A tyrosine set in a short helix is the most distinctive residue of the binding site on the target, pyridoxamine 5'-phosphate oxidase from Methanospirillum. Around it lie hydrophobic side chains, polar loops and several charged residues. A 94-residue minibinder is varied against this site, each variant being compared with the parent sequence, the best design up to that point. All structures and binding effects are computed estimates that await experimental confirmation.

Target sequence: MTQITEFFKPGTTVNIATIDDGLPRVRPFQFQFESDGKLFFCTAKTKDVYNQLTKNPAIEFVATSPEYVTMRVSGKVTFTDDKNLKEKILSGNELIKTIYQTSDNPVFTLFYLDHGSVKISTMTGEPDKYLTF

Starting binder sequence: GILSMKKLSDNFYQLIIEDDNGNEFYVYVWKVNNEYMVYAEKIGDDDMTPYRAIVDDDDDDDDDIVTIELTKVNPVDVNVVDDDDTITVTFRLQ

In the starting model, the binder's second to fifth strands and nearby loops face the target. Its Val38 and Ala53 make backbone hydrogen bonds to target Gln101, and its Tyr39 lies against target Tyr100. Replacements always refer to the binder.

## Y39F/D47A

Carrying Y39F/D47A, the binder is predicted to be impaired in binding relative to the parent sequence. Tyr39, on the fourth strand, packs against target Ala44, Ile99, Tyr100 and Val107, while the loop residue Asp47 touches target Arg27 and forms a salt bridge with target Lys47. The variant cannot be placed with confidence, and either the lost hydroxyl or the lost charge could be responsible.

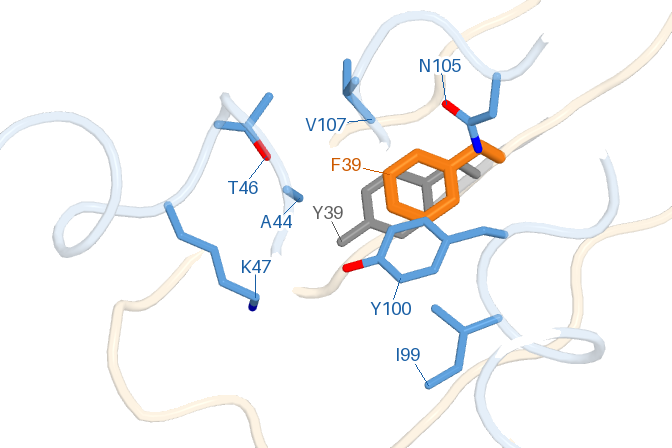
Y39F, with the old side chain in gray, the new one in orange and target residues, including Ala44, Ile99, Tyr100 and Val107, in blue. Here and below, any dashes link polar atoms that lie close in one sampled model; only those that persist from model to model count as bonds in the text.

## Y28V/E41H

Provided Y28V/E41H is present, the binder's hold on the target is expected to tighten. On the third strand, Tyr28 packs against target Thr46 and Val107, whereas valine only brushes these and Pro106. On the fourth, histidine gives up the salt bridge from Glu41 to target Lys47, but keeps a hydrogen bond to Thr46, adds one to its backbone and packs against both residues. A polar ring may suit this loop better than a carboxylate, though the replacements are not tested apart. Both enter the parent sequence.

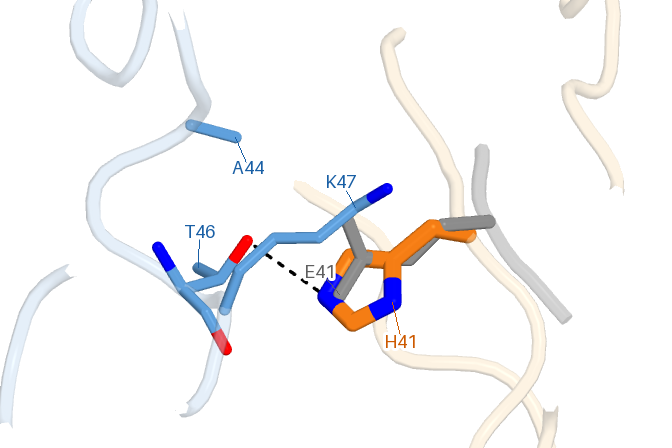
E41H beside target Ala44, Thr46 and Lys47.

## V28I/R52T

Due to V28I/R52T, the modelled interaction is undermined. Isoleucine packs more fully than the binder's Val28 against target Pro106 and Val107, but on the fifth strand threonine barely reaches target Thr98, on which Arg52 rests. The loss of that long side chain may outweigh the added packing, or isoleucine may itself fit poorly.

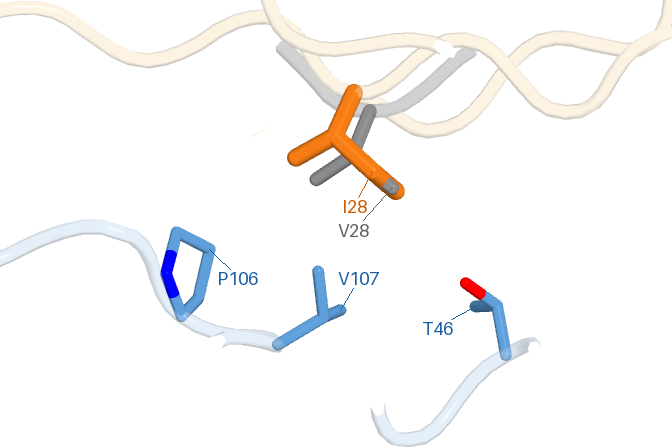
V28I with target Thr46, Pro106 and Val107.

## Y39W/V78H

Carrying Y39W/V78H, the binder is severely impaired in predicted binding, and no reliable pose emerges. Tryptophan may be too large for the space that Tyr39 fills beside target Ile99 and Tyr100. Histidine, meanwhile, puts a polar ring in the loop where Val78 packs against target Glu94, Leu95 and Thr98. Either could disturb the fit along this helix.

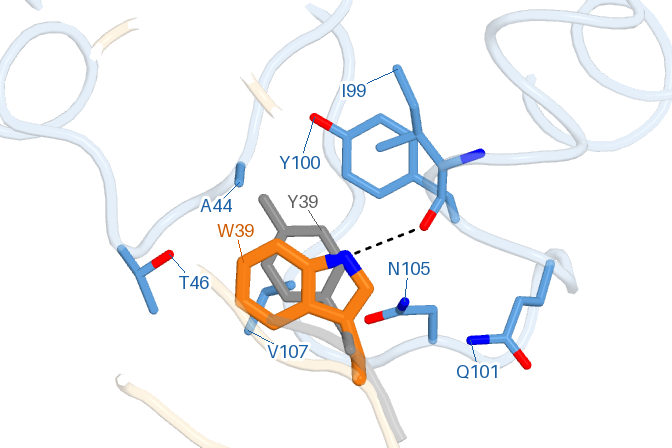
Y39W among target residues including Ala44, Ile99, Tyr100 and Val107.

## Y39E/M48F

Provided Y39E/M48F is present, the binder's hold is expected to loosen greatly. Glutamate brings a charge into the largely hydrophobic surroundings of Tyr39, and a rigid ring replaces the flexible loop residue Met48, which touches target Pro28 in the starting model. The resulting complex is uncertain. Phenylalanine, tryptophan and glutamate at binder position 39 all accompany losses, suggesting a preference for tyrosine, although each comes with a second replacement.

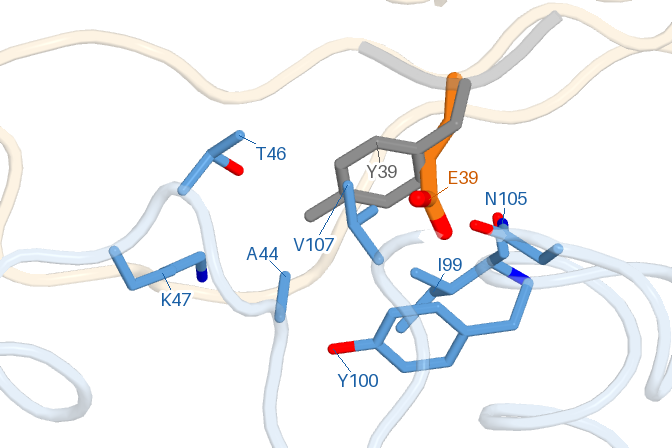
Y39E laid onto the parent's pose, near target Ala44, Ile99, Tyr100 and Val107.

## F12L/H41R

Due to F12L/H41R, the predicted interaction is weakened. Leucine on the second strand still packs against target Pro106, as Phe12 does. Arginine, however, loses the hydrogen bonds and packing that His41 makes with target Thr46, and touches only target Lys47, a residue of like charge. The contacts make the arginine the likelier cause.

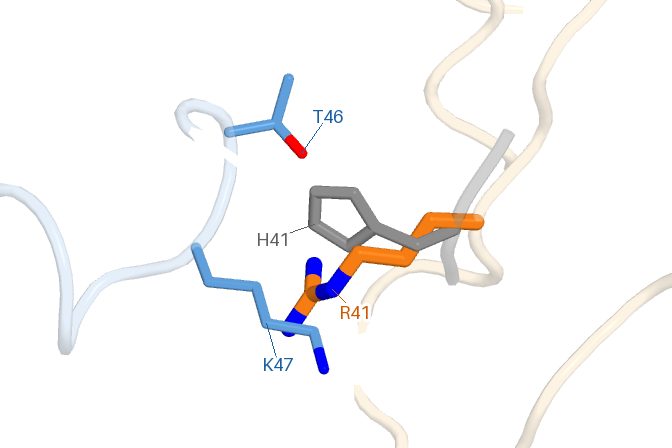
H41R next to target Thr46 and Lys47.

## W30S/D47L

Carrying W30S/D47L, the binder is predicted to bind far less well than the parent sequence, and its position becomes doubtful. Trp30, on the third strand, covers target Asp104, Asn105 and Pro106, a surface that serine is too small to span. The binder's Asp47 by now only grazes target Arg27 and Lys47, so the missing indole ring is the more plausible explanation.

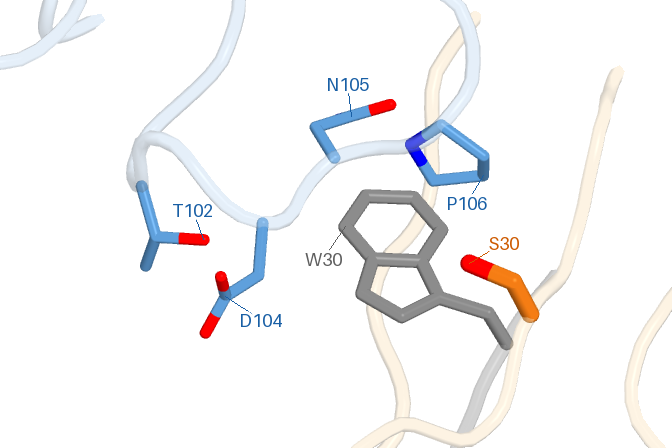
W30S facing target Thr102, Asp104, Asn105 and Pro106.

## F12K/Q14K

With F12K/Q14K present, the binder's computed grip holds about steady. Lys12 packs against target Pro106 as the phenylalanine does, presumably through its methylene groups, and Lys14, like Gln14 on the same strand, scarcely touches target Thr46. An aromatic ring thus seems dispensable at binder position 12. Neither lysine is carried forward.

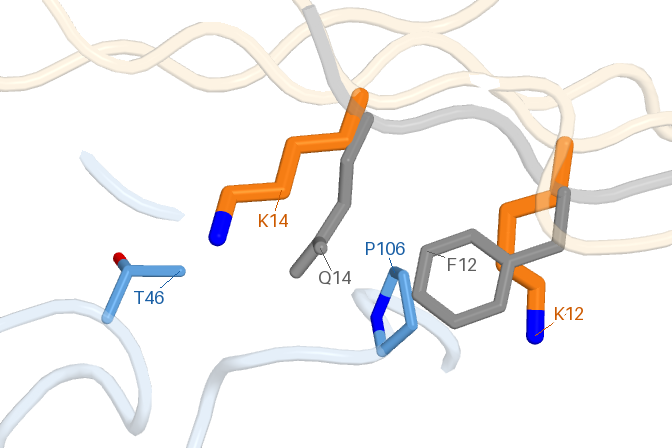
F12K/Q14K with target Thr46 and Pro106.

## V32S/D45K

Due to V32S/D45K, the modelled interaction is reinforced. Val32, on the third strand, makes only glancing contact with target Asp104, whereas serine hydrogen-bonds to it, and the binder's Trp30 gains a hydrogen bond to the same residue. A small hydroxyl donor is a natural partner for a carboxylate. Neither aspartate nor lysine at loop position 45 contacts the target steadily here, though the charge reversal may contribute. Both replacements join the parent sequence.

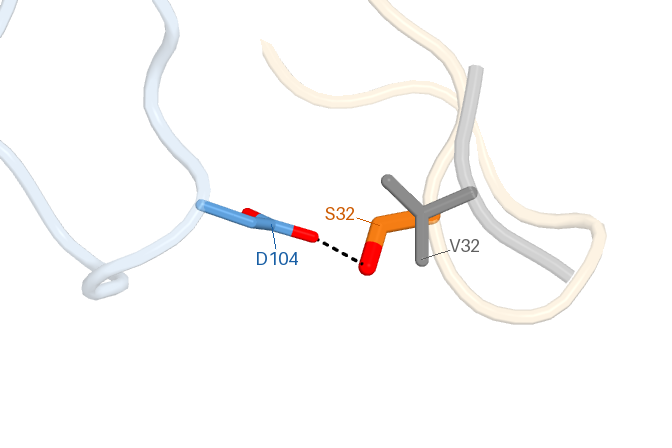
V32S beside target Asp104.

## V38Q/P75W

Carrying V38Q/P75W, the binder is greatly impaired in computed binding, with no dependable placement on the target. Val38 bonds to target Gln101 through the backbone, which glutamine could also do, but valine favors strand geometry more strongly. Tryptophan adds considerable bulk where the loop residue Pro75 meets target Leu95. Either a distorted strand or a crowded loop could account for the loss.

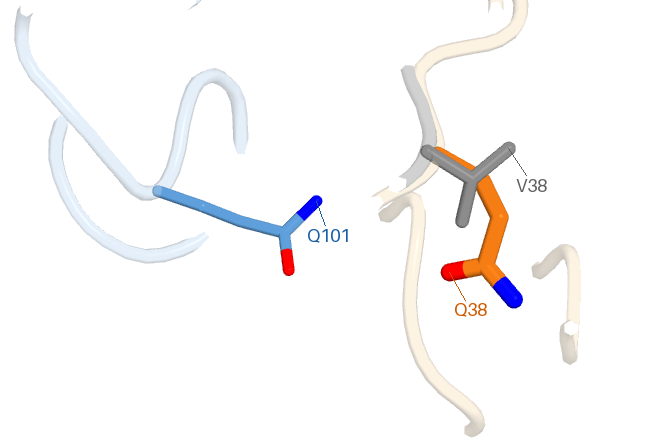
V38Q next to target Gln101.

## M37H/R52E

Provided M37H/R52E is present, the binder's hold is predicted to loosen. Met37, on the fourth strand, packs against target Gln101, while histidine lies against Thr102 instead. Glutamate keeps the contact of Arg52 with target Thr98, but the binder's Val78 loses its own. Both variants that replace Arg52 fare worse, which hints that arginine helps seat the binder on this helix.

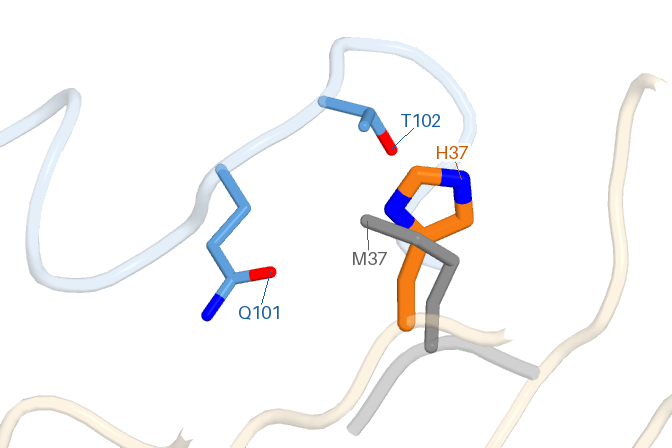
M37H with target Gln101 and Thr102.

## M37A/V73A

Due to M37A/V73A, the predicted interaction is badly undermined, and the binder's placement is unresolved. The alanines trim Met37 beside target Gln101 and the loop residue Val73, which packs against target Thr98. Together they probably leave too little side chain to support the binder along this stretch, although their separate effects are unknown.

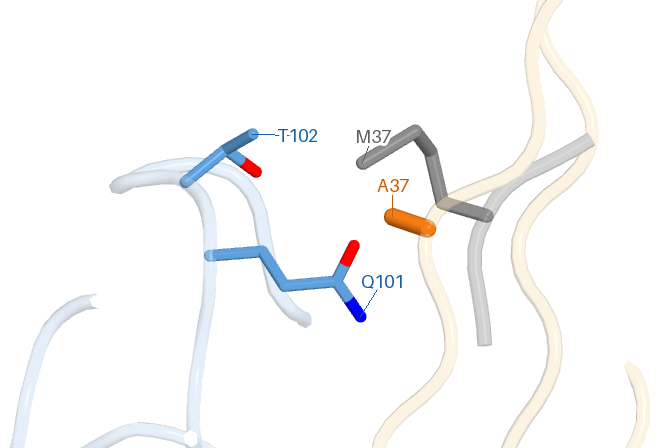
M37A laid onto the parent's pose, near target Gln101 and Thr102.

## N23K/Y26T

Carrying N23K/Y26T, the binder is improved in predicted binding over the parent sequence. Both positions lie on the third strand. Neither asparagine nor lysine at 23 has a lasting target contact, and Thr26 packs against target Thr46 as Tyr26 does, so the contacts do not explain the gain. Both replacements are carried forward.

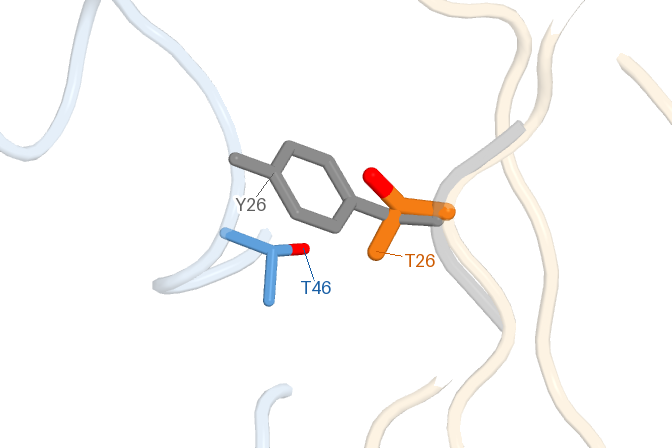
Y26T against target Thr46.

## F12Y/W30Y

With F12Y/W30Y present, the binder's hold is expected to slacken sharply, and the model offers no trustworthy pose. Tyr12 adds a hydroxyl to the ring that meets target Pro106. Tyr30 has a smaller ring and a differently placed donor than Trp30, which hydrogen-bonds to target Asp104 while covering it, Asn105 and Pro106. Since binder position 12 accommodates lysine, suspicion falls mainly on the loss of tryptophan.

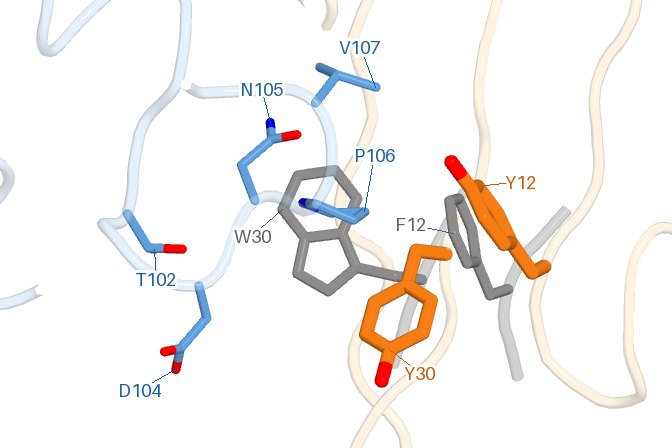
W30Y and F12Y along target Thr102, Asp104, Asn105, Pro106 and Val107.

## F12M/A53F

Due to F12M/A53F, the computed interaction is heavily undermined, leaving the pose in doubt. Methionine could plausibly take over the packing of Phe12 against target Pro106. Ala53, on the fifth strand, sits close enough to target Gln101 for a backbone hydrogen bond, and a phenyl ring there may force the chains apart.

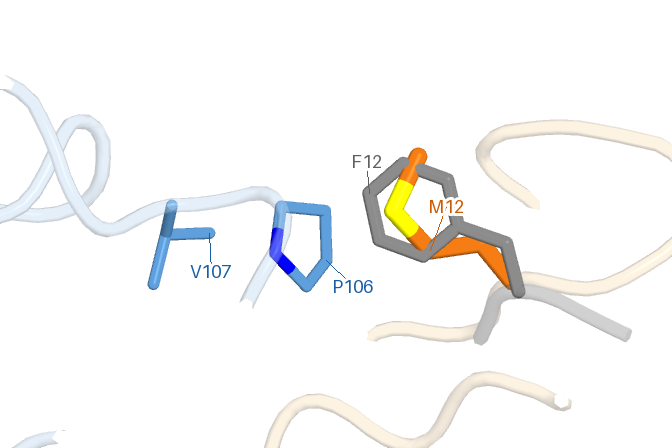
F12M near target Pro106 and Val107.

## W30Y/M48G

Carrying W30Y/M48G, the binder is again much impaired in predicted binding and has no convincing pose. Tyrosine displaces the indole from target Asp104, Asn105 and Pro106, while glycine removes the side chain of Met48, which now packs against target Arg27 and Phe29. Every variant lacking Trp30 suffers a large loss, which argues for its importance without isolating it.

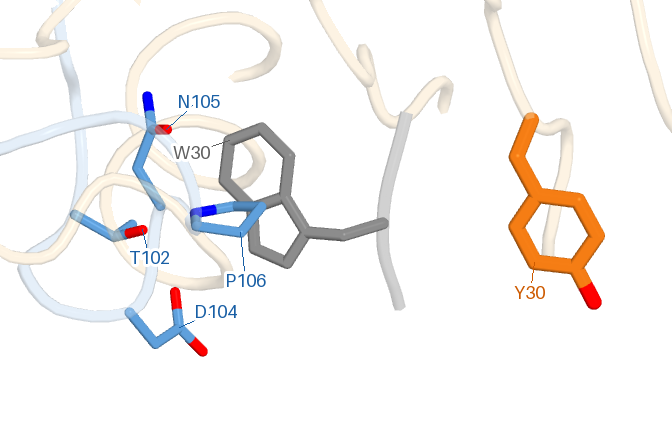
W30Y laid onto the parent's pose, facing target Thr102, Asp104, Asn105 and Pro106.

## M37Y/T49S

Provided M37Y/T49S is present, the binder's modelled hold loosens. Tyrosine packs against target Gln101 and Thr102, which Met37 only skims in the current parent sequence, and neither threonine nor serine at loop position 49 steadily touches the target. The contacts leave the decline unexplained, and show that more packing need not mean better predicted binding.

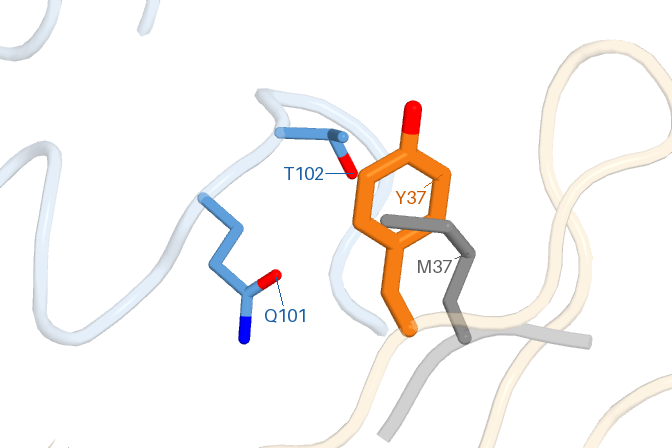
M37Y against target Gln101 and Thr102.

## P50A/P75K

Due to P50A/P75K, the predicted interaction is greatly weakened. Alanine retains the contact of Pro50 with target Ile99, but lysine hardly touches Leu95, against which Pro75 packs. The binder shifts, and its Met48, Arg52 and Val78 lose their packing on target Arg27, Thr98 and Glu94, respectively. Prolines restrict backbone motion, so these two may hold their loops in register with the target.

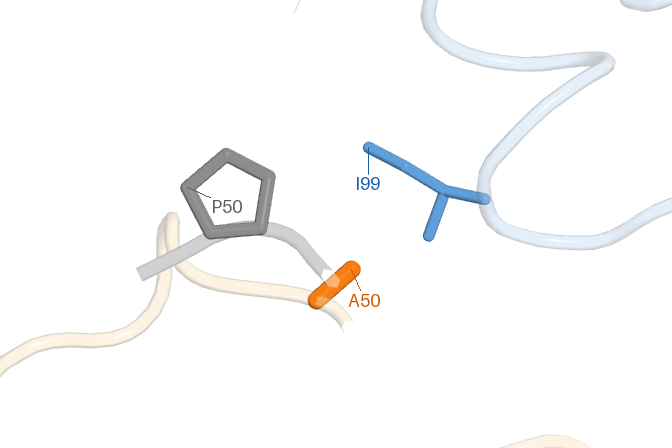
P50A beside target Ile99.

## The resulting design and the site's preferences

The best design carries N23K/Y26T/Y28V/V32S/E41H/D45K. It is predicted to bind far better than the starting binder, and its interface is modelled with confidence.

Final binder sequence: GILSMKKLSDNFYQLIIEDDNGKEFTVVVWKSNNEYMVYAHKIGKDDMTPYRAIVDDDDDDDDDIVTIELTKVNPVDVNVVDDDDTITVTFRLQ

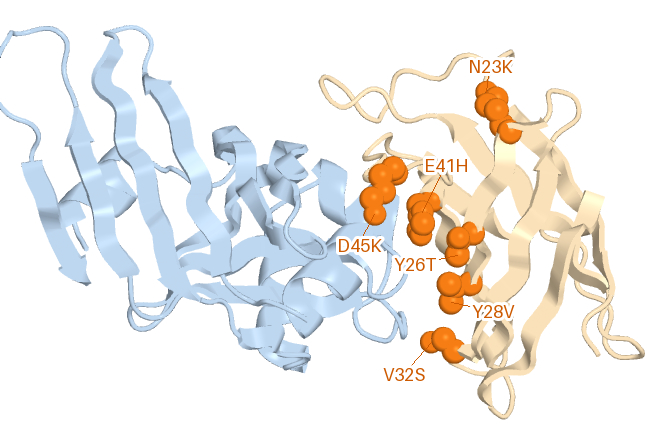
The final complex, with the target in pale blue, the binder in pale orange and side chains that differ from the start as orange spheres.

In this model, the binder's Lys45 forms a salt bridge with target Asp20, though it also lies against the like-charged Arg25. The binder's Asp46 pairs with target Arg27 and hydrogen-bonds to Gln52 and, through the backbone, to the like-charged Asp48.

Because replacements come in pairs, preferences at single positions remain inferences. The predictions favor tyrosine at binder position 39, against target Ala44, Ile99, Tyr100 and Val107, and tryptophan at 30, over target Asp104, Asn105 and Pro106. They favor hydrogen-bonding partners for the polar loops, namely serine at 32 for target Asp104 and histidine at 41 for target Thr46, with compact side chains at 26 and 28. Binder position 12 appears more permissive, meeting target Pro106 with either phenylalanine or lysine.

The models also favor keeping Val38 and Ala53 for the binder's backbone bonds to target Gln101, its methionines at 37 and 48, and its Pro50, Arg52, Val73, Pro75 and Val78 along the target helix from Glu94 to Ile99. They disfavor replacing Tyr39 or Trp30, even with other aromatics, adding bulk at 38, 53, 75 or 78, removing the loop prolines, and placing arginine at 41 beside target Lys47.